# A nanobody interface on an SsgA-family cell division regulator

The target is an SsgA-family regulator of sporulation and cell division from *Streptomyces*; the chain modelled here may be one domain of it.

Target sequence: MSTPVDATFCYDVDDPFVVRAEFRPMHDSSVTWDLGRDLLDSGTKDTAGAGEVRVWPLLADRGDNSVFLRIGPPRASALFEIDLSGLRAWLRRTYLHVPRGSEADRIDWGALARRLLTDS

The binder is a nanobody of 115 residues, numbered sequentially along the chain.

Starting design: EVQLVESGGGLVQTGDSLRLSCAASGSTLDAMLTAWFRQAPGKQRELVARVHGLDVTDYADFAKVRFTISRDTAKQTVYLQMSSLRPEDTAVYYCAVYYRKRAYWGQGTQVTVSS

Folding the sequences together gives this model.
Amino acid sequence: MSTPVDATFCYDVDDPFVVRAEFRPMHDSSVTWDLGRDLLDSGTKDTAGAGEVRVWPLLADRGDNSVFLRIGPPRASALFEIDLSGLRAWLRRTYLHVPRGSEADRIDWGALARRLLTDS
Amino acid sequence: EVQLVESGGGLVQTGDSLRLSCAASGSTLDAMLTAWFRQAPGKQRELVARVHGLDVTDYADFAKVRFTISRDTAKQTVYLQMSSLRPEDTAVYYCAVYYRKRAYWGQGTQVTVSS
């Protein structure tokens, strides 16, 4: 069953693979998930899934298009409904800041590899 | 917190194939940049292959022909399929993940290739 609630999406260019989805039923409480940016983008076009996450669009002729996001195991999942055009516009802005395929360029692999040598 | 457990290493002969596995927990693999590194005795740890997004992969030059990185997001597992193994592939192989501005590493699995 879908649950339309206030939702906020956050994108940090220093964490370029991740979109944080925050749902706030009340102003002093929230539930958050980290979602793959490319998974979420793919789900605006056709059903996409990874692990316990499923994303798919509802492309209705009546003009009220939605994206559904389901998180959790089959018997204990939460289902959310998101405005399709709003989510697409928001994702497009993230891709203007960090283009698809350029995400890994923001990560210093040399520093990551050297850290293990010094810690061992 | 992300935890990584590698498996599948061992002693093999030149020309053999071997499949390494890395089980991940803590978040979904589509939200992570996942990589295999290796470290031979006396050498710096070097990138072997990486995967992110919707199976976008990249390989070190030495691995491009002989190794394949893949993942199964339903099982939260990343694989390194190695073929045509050579003695110079002998190393400890590490699974690594970059997630939420942090790097996570497994303990490594030894691969030894005898001539």
């Amino acid at each position: 069953m879908s649950t339309p609630v206030d939702a906020t999406f956050c994108y940090d260019v220093d964490d370029p693979f991740v979109v944080r989805a925050e749902f706030r039923p009340m102003h002093d409480s929230s539930v958050t998930w980290d979602l793959g940016r490319d998974l979420l983008d793919s789900g605006t076009k056709d059903t996409a899934g990874a692990g316990e996450v499923r994303v798919w669009p509802l492309l209705a002729d009546r003009g009220d298009n939605s994206v559904f996001l389901r998180i959790g195991p089959p018997r204990a999942s939460a289902l959310f409904e998101i405005d399709l055009s709003g989510l697409r516009a928001w994702l497009r802005r993230t891709y203007l800041h960090v283009p698809r395929g350029s995400e890994a360029d923001r990560i210093d692999w040399g520093a990551l590899a050297r850290r293990l040598l010094t810690d061992s | 917190e992300v935890q990584l457990v590698e498996s599948g290493g061992g002693l093999v002969q030149t020309g053999d194939s071997l499949r390494l596995s890395c089980a991940a927990s803590g978040s979904t693999l589509d939200a992570m940049l996942t990589a295999w590194f290796r470290q031979a005795p006396g050498k710096q740890r070097e990138l072997v292959a990486r995967v992110h997004g919707l199976d976008v992969t990249d390989y070190a030059d030495f691995a491009k022909v002989r190794f394949t990185i893949s993942r199964d997001t339903a099982k939260q597992t990343v694989y390194l399929q190695m073929s045509s193994l050579r003695p110079e592939d002998t190393a400890v192989y590490y699974c690594a993940v970059y997630y939420r501005k942090r790097a996570y590493w497994g303990q490594g699995t030894q691969v030894t290739v005898s001539s």

Nothing here has been tested at the bench: the structures and every effect on binding are model predictions.

The site combines acidic and greasy surfaces. Target residues Asp12, Asp14 and Asp15 lie in a loop beside Phe17, and Asp34 lies on a strand. Trp109, Leu112, Ala113 and Leu116 form a hydrophobic helical face. In the starting design, binder Arg100 and Lys101 in CDR3 form salt bridges with Asp34 and Asp12, while Leu33, Ala35 and Arg50 lie against Trp109. Each variant below is compared with the working design, the best design reached by that point.

## 1. Ala35Ile and Val56Ile

Ala35Ile in CDR1 and Val56Ile in CDR2 are, on this target, a probable impairment. The working design is unchanged. Residue 35 touches Trp109 before and after, and Ile56 only grazes Asp38, where Val56 has no steady contact. The losses lie elsewhere: Tyr98 gives up its hydrogen bond to the backbone of Asp14, and Arg100 its backbone hydrogen bond to Asp15. The added bulk possibly disturbs the fit, though the contacts do not show which mutation is responsible.

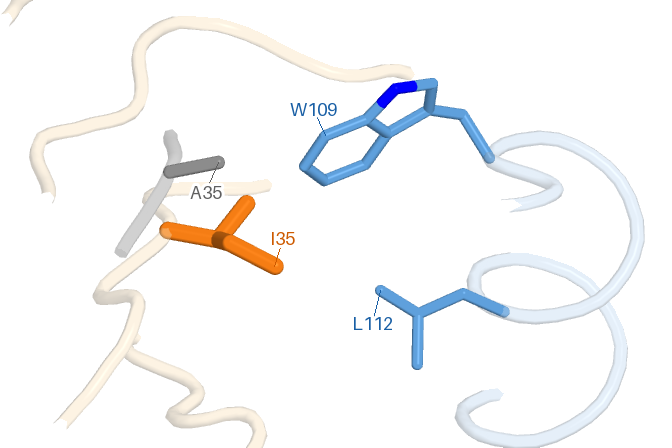
Ala35Ile beside target residues Trp109 and Leu112, with the old side chain in gray, the new one in orange and the target's residues in blue. The close-ups each come from a single predicted structure, whose polar contacts are dashed; only those that persist from model to model count as bonds in the text.

## 2. Thr28Arg and Leu33Ala

Thr28Arg and Leu33Ala, both in CDR1, give what is likely a better binder than the working design, and both are carried forward. Ala33 still meets Phe17 and Trp109 despite its smaller side chain. Thr28 grazes Ala50 and Val53; Arg28 instead lies near Asp34, Leu35 and Val53. A positive charge near Asp34 plausibly helps. The contacts do not fully explain the gain, since Asp30 loses its hydrogen bond to the backbone of Gly36 and Ala35 its contact with Trp109.

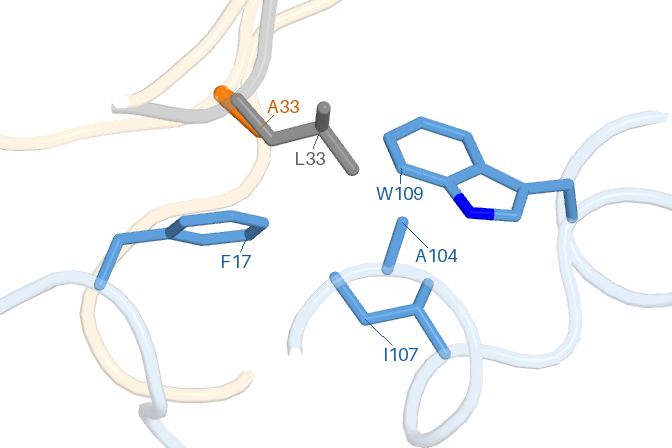
Leu33Ala, shown with target residues Phe17, Ala104, Ile107 and Trp109.

## 3. Ala31Met, Gly53Leu, Tyr99Phe and Lys101Tyr

For the variant with Ala31Met in CDR1, Gly53Leu in CDR2, and Tyr99Phe and Lys101Tyr in CDR3, the predicted binding affinity declines sharply. The working design stands. The model no longer places the binder reliably, so no new contacts can be read. Before the change, Ala31 touches Leu35, Gly53 lies lightly near Phe17 and Asp38, Tyr99 hydrogen-bonds to Asp34, and Lys101 pairs with Asp12. Phenylalanine lacks the hydroxyl and tyrosine the positive charge, a probable cost against acidic residues, but the four effects cannot be separated.

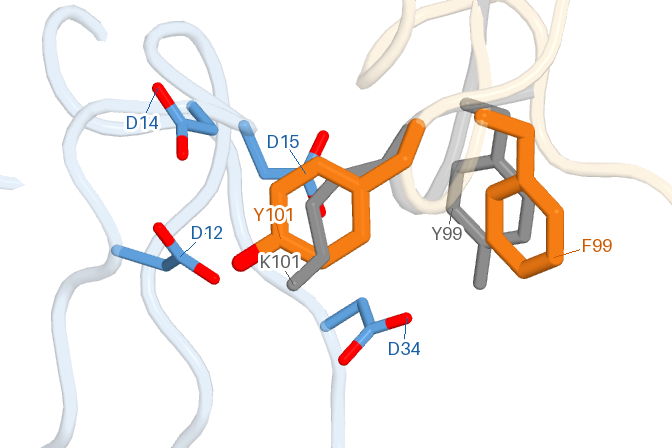
Lys101Tyr and Tyr99Phe laid onto the earlier design's pose, near target residues Asp12, Asp14, Asp15 and Asp34.

## 4. Arg50Tyr, His52Phe, Leu54Phe and Arg102Tyr

Arg50Tyr, His52Phe and Leu54Phe in CDR2, with Arg102Tyr in CDR3, are on this target a probable impairment, and a large one. None is kept. In the working design Arg50 covers Trp109, His52 meets Phe17, and Leu54 sits against Asp38 and Leu39; Arg102 has no steady contact. With all four replaced by aromatic residues, the predicted placement becomes unreliable. Crowding in CDR2 is a plausible cause, but the variant does not isolate it.

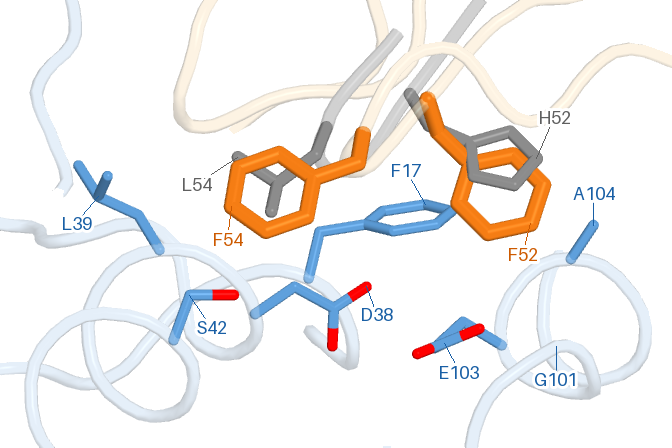
Leu54Phe and His52Phe, with target residues including Phe17, Asp38, Leu39 and Ala104.

## 5. Arg28Glu and Tyr98Thr

Arg28Glu in CDR1 and Tyr98Thr in CDR3 give what is likely a poorer binder than the working design, which remains in place. Glu28 turns to Gly51 and Glu52 of the target, hydrogen-bonding to the backbone of Glu52 while its charge sits close to that residue's like charge. Thr98 reaches Trp109 and Leu112 but loses Tyr98's contact with Ile107 and its hydrogen bond to the backbone of Asp14. The reversed charge at 28 probably suits this acidic surroundings poorly, though either mutation could contribute.

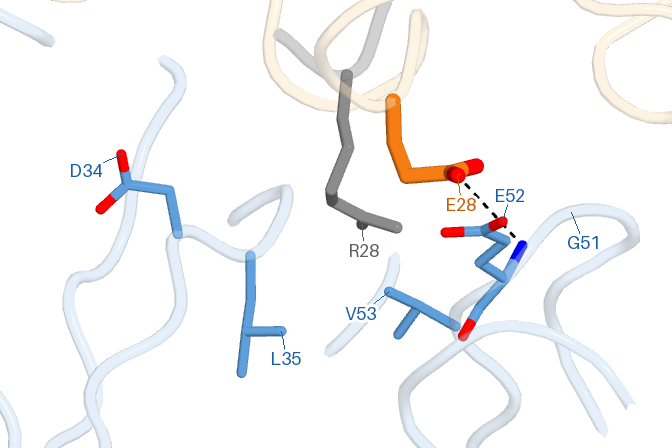
Arg28Glu near target residues Asp34, Leu35, Gly51, Glu52 and Val53.

## 6. Arg50Gly and Leu54Phe

For the variant with Arg50Gly and Leu54Phe, both in CDR2, the predicted affinity declines by a large margin. The working design is retained. Gly50 leaves no steady contact where Arg50 had covered Trp109. Phe54 keeps Asp38, adding a backbone hydrogen bond to it, but loses Leu39. Ala35 and Tyr98 now touch Trp109, yet this does not rescue the prediction. The missing side chain at 50 is a likely part of the cost.

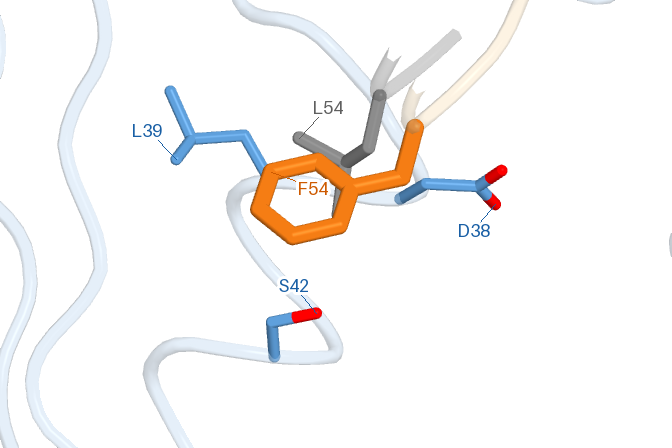
Leu54Phe beside target residues Asp38, Leu39 and Ser42.

## 7. His52Tyr and Val56Ile

His52Tyr and Val56Ile, both in CDR2, are on this target a probable improvement, and the pair joins the working design. His52 meets only Phe17. Tyr52 keeps that contact, adds Gly101, Glu103 and Ala104, and hydrogen-bonds to the backbone of Gly101. Ile56 lightly touches Asp38, Arg100 and Gly101 of the target. Elsewhere, Arg50 gains a salt bridge with Asp105. Tyrosine's larger ring and its hydroxyl plausibly suit this mixed surface, although Val56Ile may share in the gain.

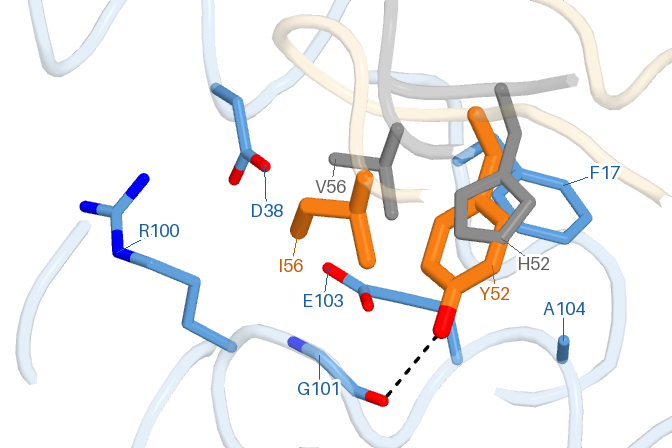
His52Tyr and Val56Ile, with target residues including Phe17, Asp38, Gly101, Glu103 and Ala104.

## 8. Arg28Lys and Gly53Leu

Arg28Lys in CDR1 and Gly53Leu in CDR2 give what is likely a far poorer binder than the working design, so neither is adopted. Arg28 now hydrogen-bonds to the backbone of Asp34, and Gly53 lies lightly against Asp38. In the variant the binder's position is no longer predicted with confidence. Lysine keeps the positive charge, so charge alone does not explain the drop; a bulky leucine in place of glycine may not fit, but the contacts cannot settle it.

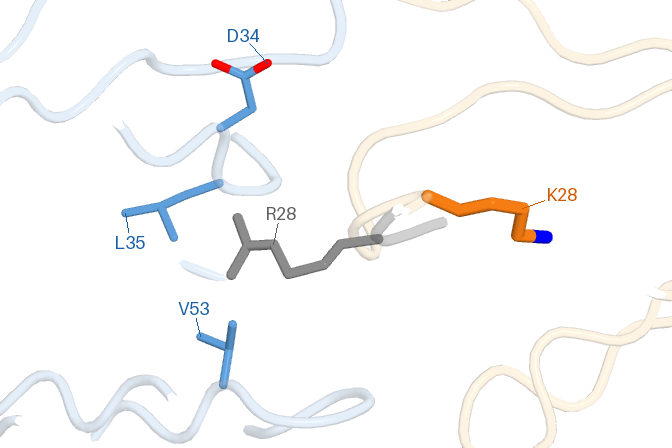
Arg28Lys near target residues Asp34, Leu35 and Val53.

## 9. Arg28Ile and Tyr52Phe

For the variant with Arg28Ile in CDR1 and Tyr52Phe in CDR2, the predicted affinity declines greatly. Both mutations are dropped. Ile28 has no steady contact, so the hydrogen bond to the backbone of Asp34 disappears. Phe52 still meets Phe17 and Ala104 but loses Gly101, Glu103 and the hydrogen bond to the backbone of Gly101. The salt bridge between Arg50 and Asp105 also goes. Loss of polar groups at both positions is the likely theme, with the shares unresolved.

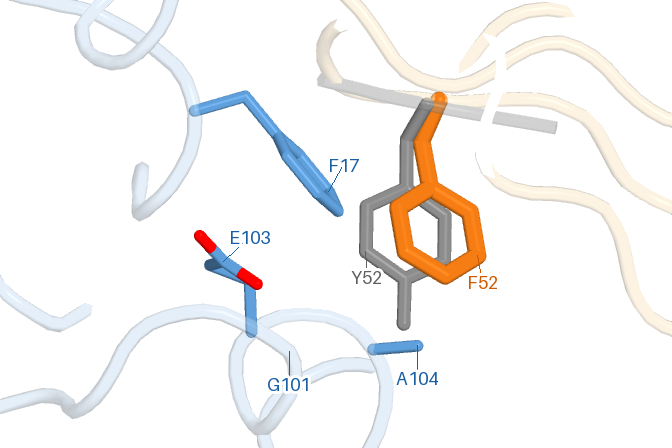
Tyr52Phe among target residues Phe17, Gly101, Glu103 and Ala104.

## 10. Ala33Lys and Tyr52Trp

Ala33Lys in CDR1 and Tyr52Trp in CDR2 are on this target a probable impairment, again a large one. The working design carries on unaltered. Ala33 sits against Phe17 and Trp109, and Tyr52 spans Phe17 to Ala104 while hydrogen-bonding to the backbone of Gly101. The variant yields no dependable placement. A charged lysine between aromatic residues is a plausible cause, but tryptophan at 52 may matter as much.

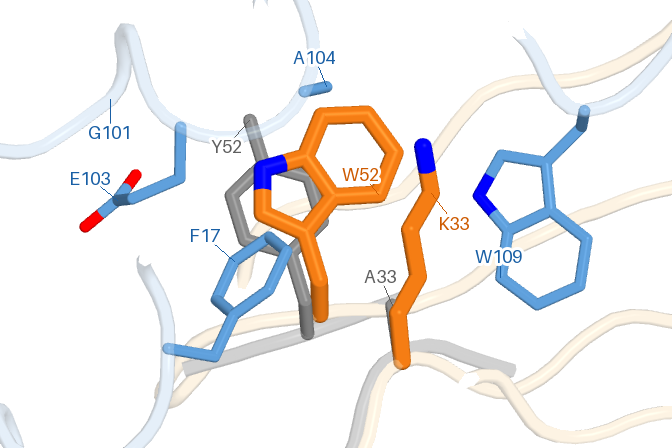
Tyr52Trp and Ala33Lys, with target residues including Phe17, Gly101, Ala104 and Trp109.

## 11. Ile56Leu and Tyr98Trp

Ile56Leu in CDR2 and Tyr98Trp in CDR3 give what is likely a much poorer binder than the working design, which is kept. Leu56 grazes only Gly101. Trp98 still meets Phe17, Ile107 and Leu112 but loses Trp109 and the hydrogen bond to the backbone of Asp14. Arg50 loses its salt bridge with Asp105, and Tyr52 its hydrogen bond to Gly101. The bulkier ring at 98 possibly shifts its neighbors, though Ile56Leu is not excluded.

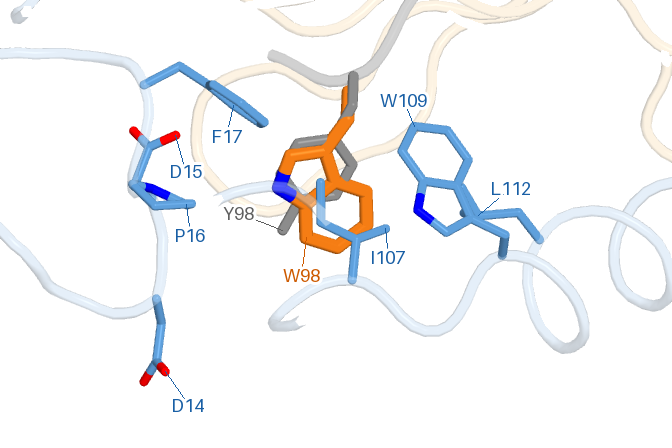
Tyr98Trp near target residues including Asp14, Phe17, Ile107, Trp109 and Leu112.

## 12. Asp30Phe and Arg50Trp

For the variant with Asp30Phe in CDR1 and Arg50Trp in CDR2, the predicted affinity declines strongly. Neither mutation is carried forward. Phe30 has no steady contact, whereas Asp30 hydrogen-bonds to the backbone of Gly36 and touches Leu39 and Ala50. Trp50 reaches Phe17, Ala104, Ile107 and Trp109 but gives up the salt bridge with Asp105. More contact at 50 therefore does not offset the rest; the lost polar interactions are a probable factor.

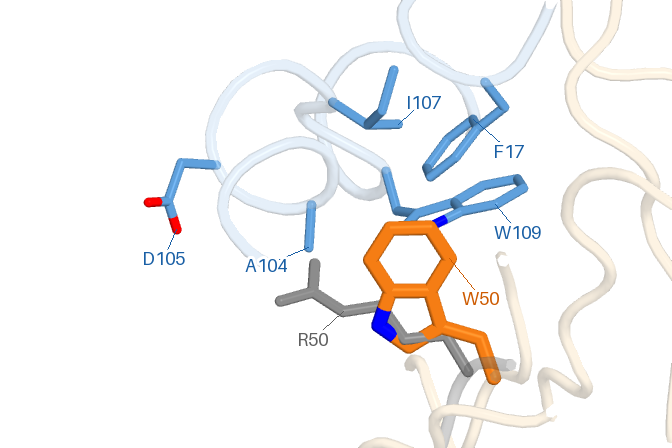
Arg50Trp beside target residues Phe17, Ala104, Asp105, Ile107 and Trp109.

## 13. Ala35Ile, Arg50Ile, Asp55Gly and Ala103Leu

Ala35Ile in CDR1, Arg50Ile and Asp55Gly in CDR2, and Ala103Leu in CDR3 are on this target a probable improvement. All four enter the working design. Ile35 keeps Trp109, and Ile50 keeps Ala104 and Trp109 while giving up the salt bridge with Asp105. Gly55 only grazes Asp38. Leu103 extends from Leu112 to Ala113 and Leu116, and Tyr52 gains a hydrogen bond to Glu103. Greater hydrophobic cover over the helix is a likely contributor, but the mutations are not tested singly.

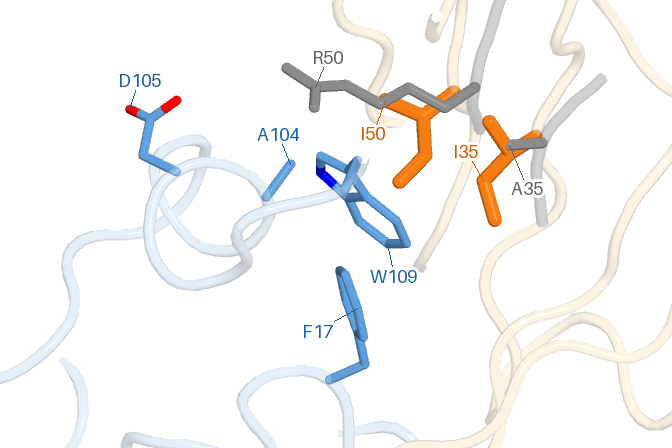
Arg50Ile and Ala35Ile, with target residues Phe17, Ala104, Asp105 and Trp109.

## 14. Asp30Phe, Ile50Val, Ile56Lys and Tyr98Met

Asp30Phe in CDR1, Ile50Val and Ile56Lys in CDR2, and Tyr98Met in CDR3 give what is likely a far poorer binder than the working design, which is unchanged. Beforehand, Asp30 touches Leu39 and Ala50, Ile50 covers Ala104 and Trp109, Ile56 meets Arg100 of the target, and Tyr98 hydrogen-bonds to Asp15 amid Phe17, Ile107, Trp109 and Leu112. Afterwards the placement is uncertain. Lysine facing Arg100 and the loss of tyrosine's hydroxyl are both plausible costs.

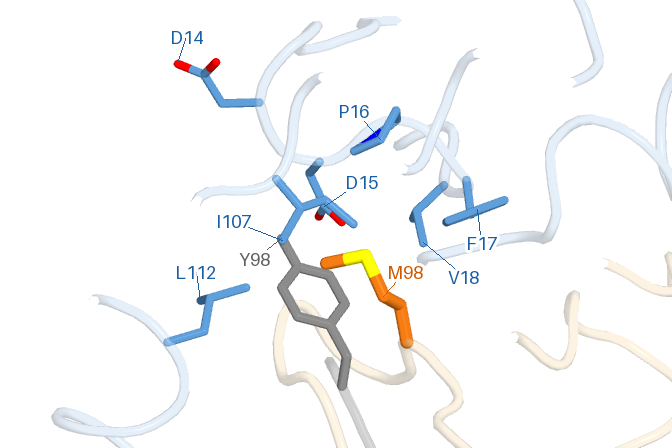
Tyr98Met near target residues including Asp15, Phe17, Ile107 and Leu112.

## 15. Leu54Tyr and Leu103Asn

For the variant with Leu54Tyr in CDR2 and Leu103Asn in CDR3, the predicted affinity declines markedly. The working design holds its place. Leu54 makes a backbone hydrogen bond to Asp38 and rests against Asp38 and Leu39; Leu103 covers Leu112, Ala113 and Leu116. The variant has no trustworthy pose. Polar asparagine probably suits that greasy patch poorly, but Leu54Tyr could be equally to blame.

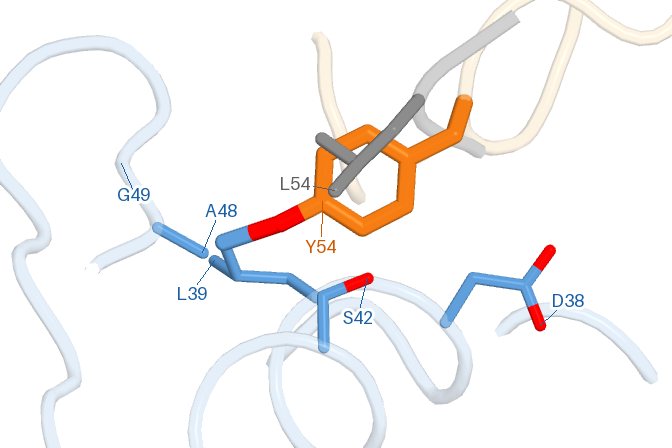
Leu54Tyr with target residues Asp38, Leu39, Ser42, Ala48 and Gly49.

## 16. Asp58Val and Arg102Val

Asp58Val in CDR2 and Arg102Val in CDR3 are on this target a probable wash. The working design is left as it is. Asp58 lies near the like charge of Asp105, and Val58 removes that clash while lightly touching Ala104. Residue 102 grazes Leu116 in either form. Tyr98 loses its hydrogen bond to Asp15, which may cancel the relief at 58.

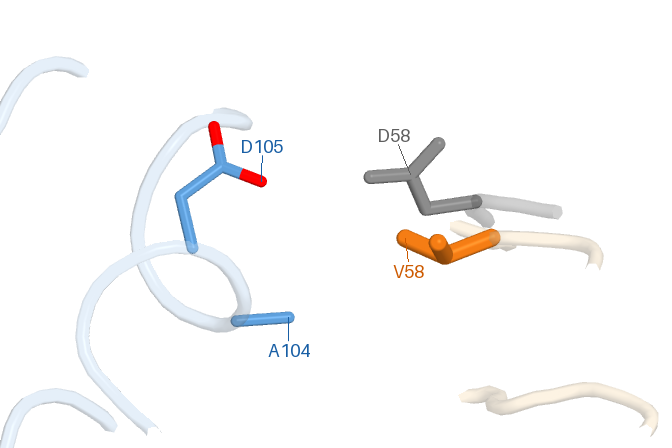
Asp58Val beside target residues Ala104 and Asp105.

## 17. Gly53Leu and Tyr98His

Gly53Leu in CDR2 and Tyr98His in CDR3 give what is likely a far poorer binder than the working design, so both are set aside. Leu53 gains Phe17, but His98 only grazes Asp15 and Leu112, losing the hydrogen bond to Asp15 and the contacts with Phe17, Ile107 and Trp109. Tyr52 also loses its hydrogen bond to the backbone of Gly101. The smaller ring at 98 probably fills the site less well, although Gly53Leu may add to the damage.

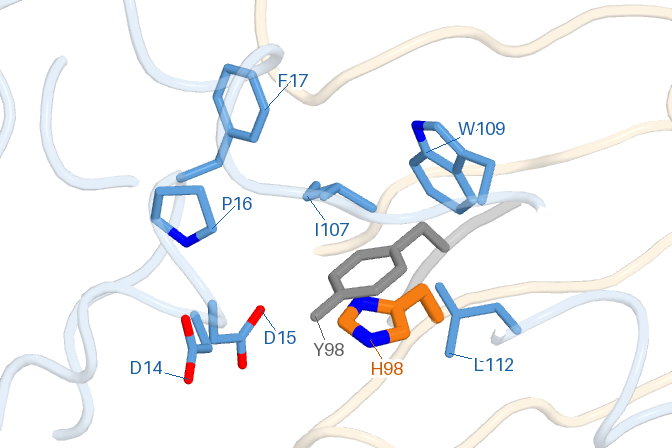
Tyr98His near target residues including Asp15, Phe17, Ile107, Trp109 and Leu112.

## 18. Tyr98His and Leu103Asp

For the variant with Tyr98His and Leu103Asp, both in CDR3, the predicted affinity declines heavily. The working design is not replaced. His98 retains only Ile107. Asp103 gains a salt bridge with Arg115 and keeps Leu112, but loses Ala113 and Leu116. The new charge pair evidently does not compensate in the model, probably because hydrophobic cover is lost at both positions.

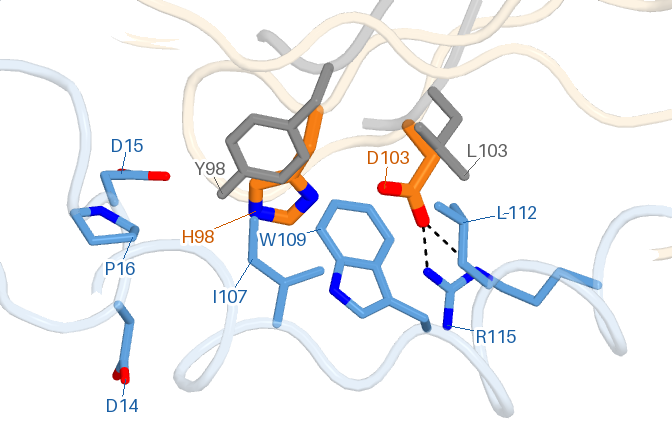
Tyr98His and Leu103Asp, with target residues including Asp15, Ile107, Trp109, Leu112 and Arg115.

## The final design

The best design overall is the variant of section 13, predicted to bind far better than the starting design. It carries Thr28Arg, Leu33Ala, Ala35Ile, Arg50Ile, His52Tyr, Asp55Gly, Val56Ile and Ala103Leu.

Final design: EVQLVESGGGLVQTGDSLRLSCAASGSRLDAMATIWFRQAPGKQRELVAIVYGLGITDYADFAKVRFTISRDTAKQTVYLQMSSLRPEDTAVYYCAVYYRKRLYWGQGTQVTVSS

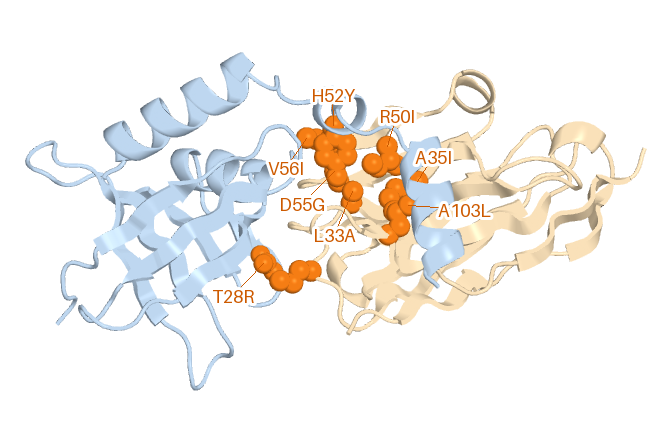
The whole final complex, with the target in pale blue, the binder in pale orange and the side chains that differ from the start as orange spheres.

## What this target wants from a binder

The predictions favor hydrophobic side chains facing the Trp109 helix. Leucine at 103 suits Leu112, Ala113 and Leu116; asparagine and aspartate there appear only in much poorer variants. At 50, arginine and isoleucine both serve, while glycine, tyrosine, tryptophan and valine accompany large losses. Isoleucine at 35 belongs to one poorer and one better variant, so its value seems to depend on context.

Tyrosine is favored at 98 and 52, where it combines aromatic contact with hydrogen bonding. Threonine, tryptophan, methionine and histidine at 98 all accompany declines, as do phenylalanine and tryptophan at 52. Near the acidic residues, the predictions favor arginine at 28, together with the existing Tyr99, Arg100 and Lys101. Asp30 and Leu54 are also best kept, since aromatic replacements at either coincide with large losses.

Leucine at 53 is best avoided: it features in three much poorer variants. Positions 58 and 102 look more tolerant, at least when both become valine. Because mutations were always combined, these are preferences to test one at a time, not settled rules.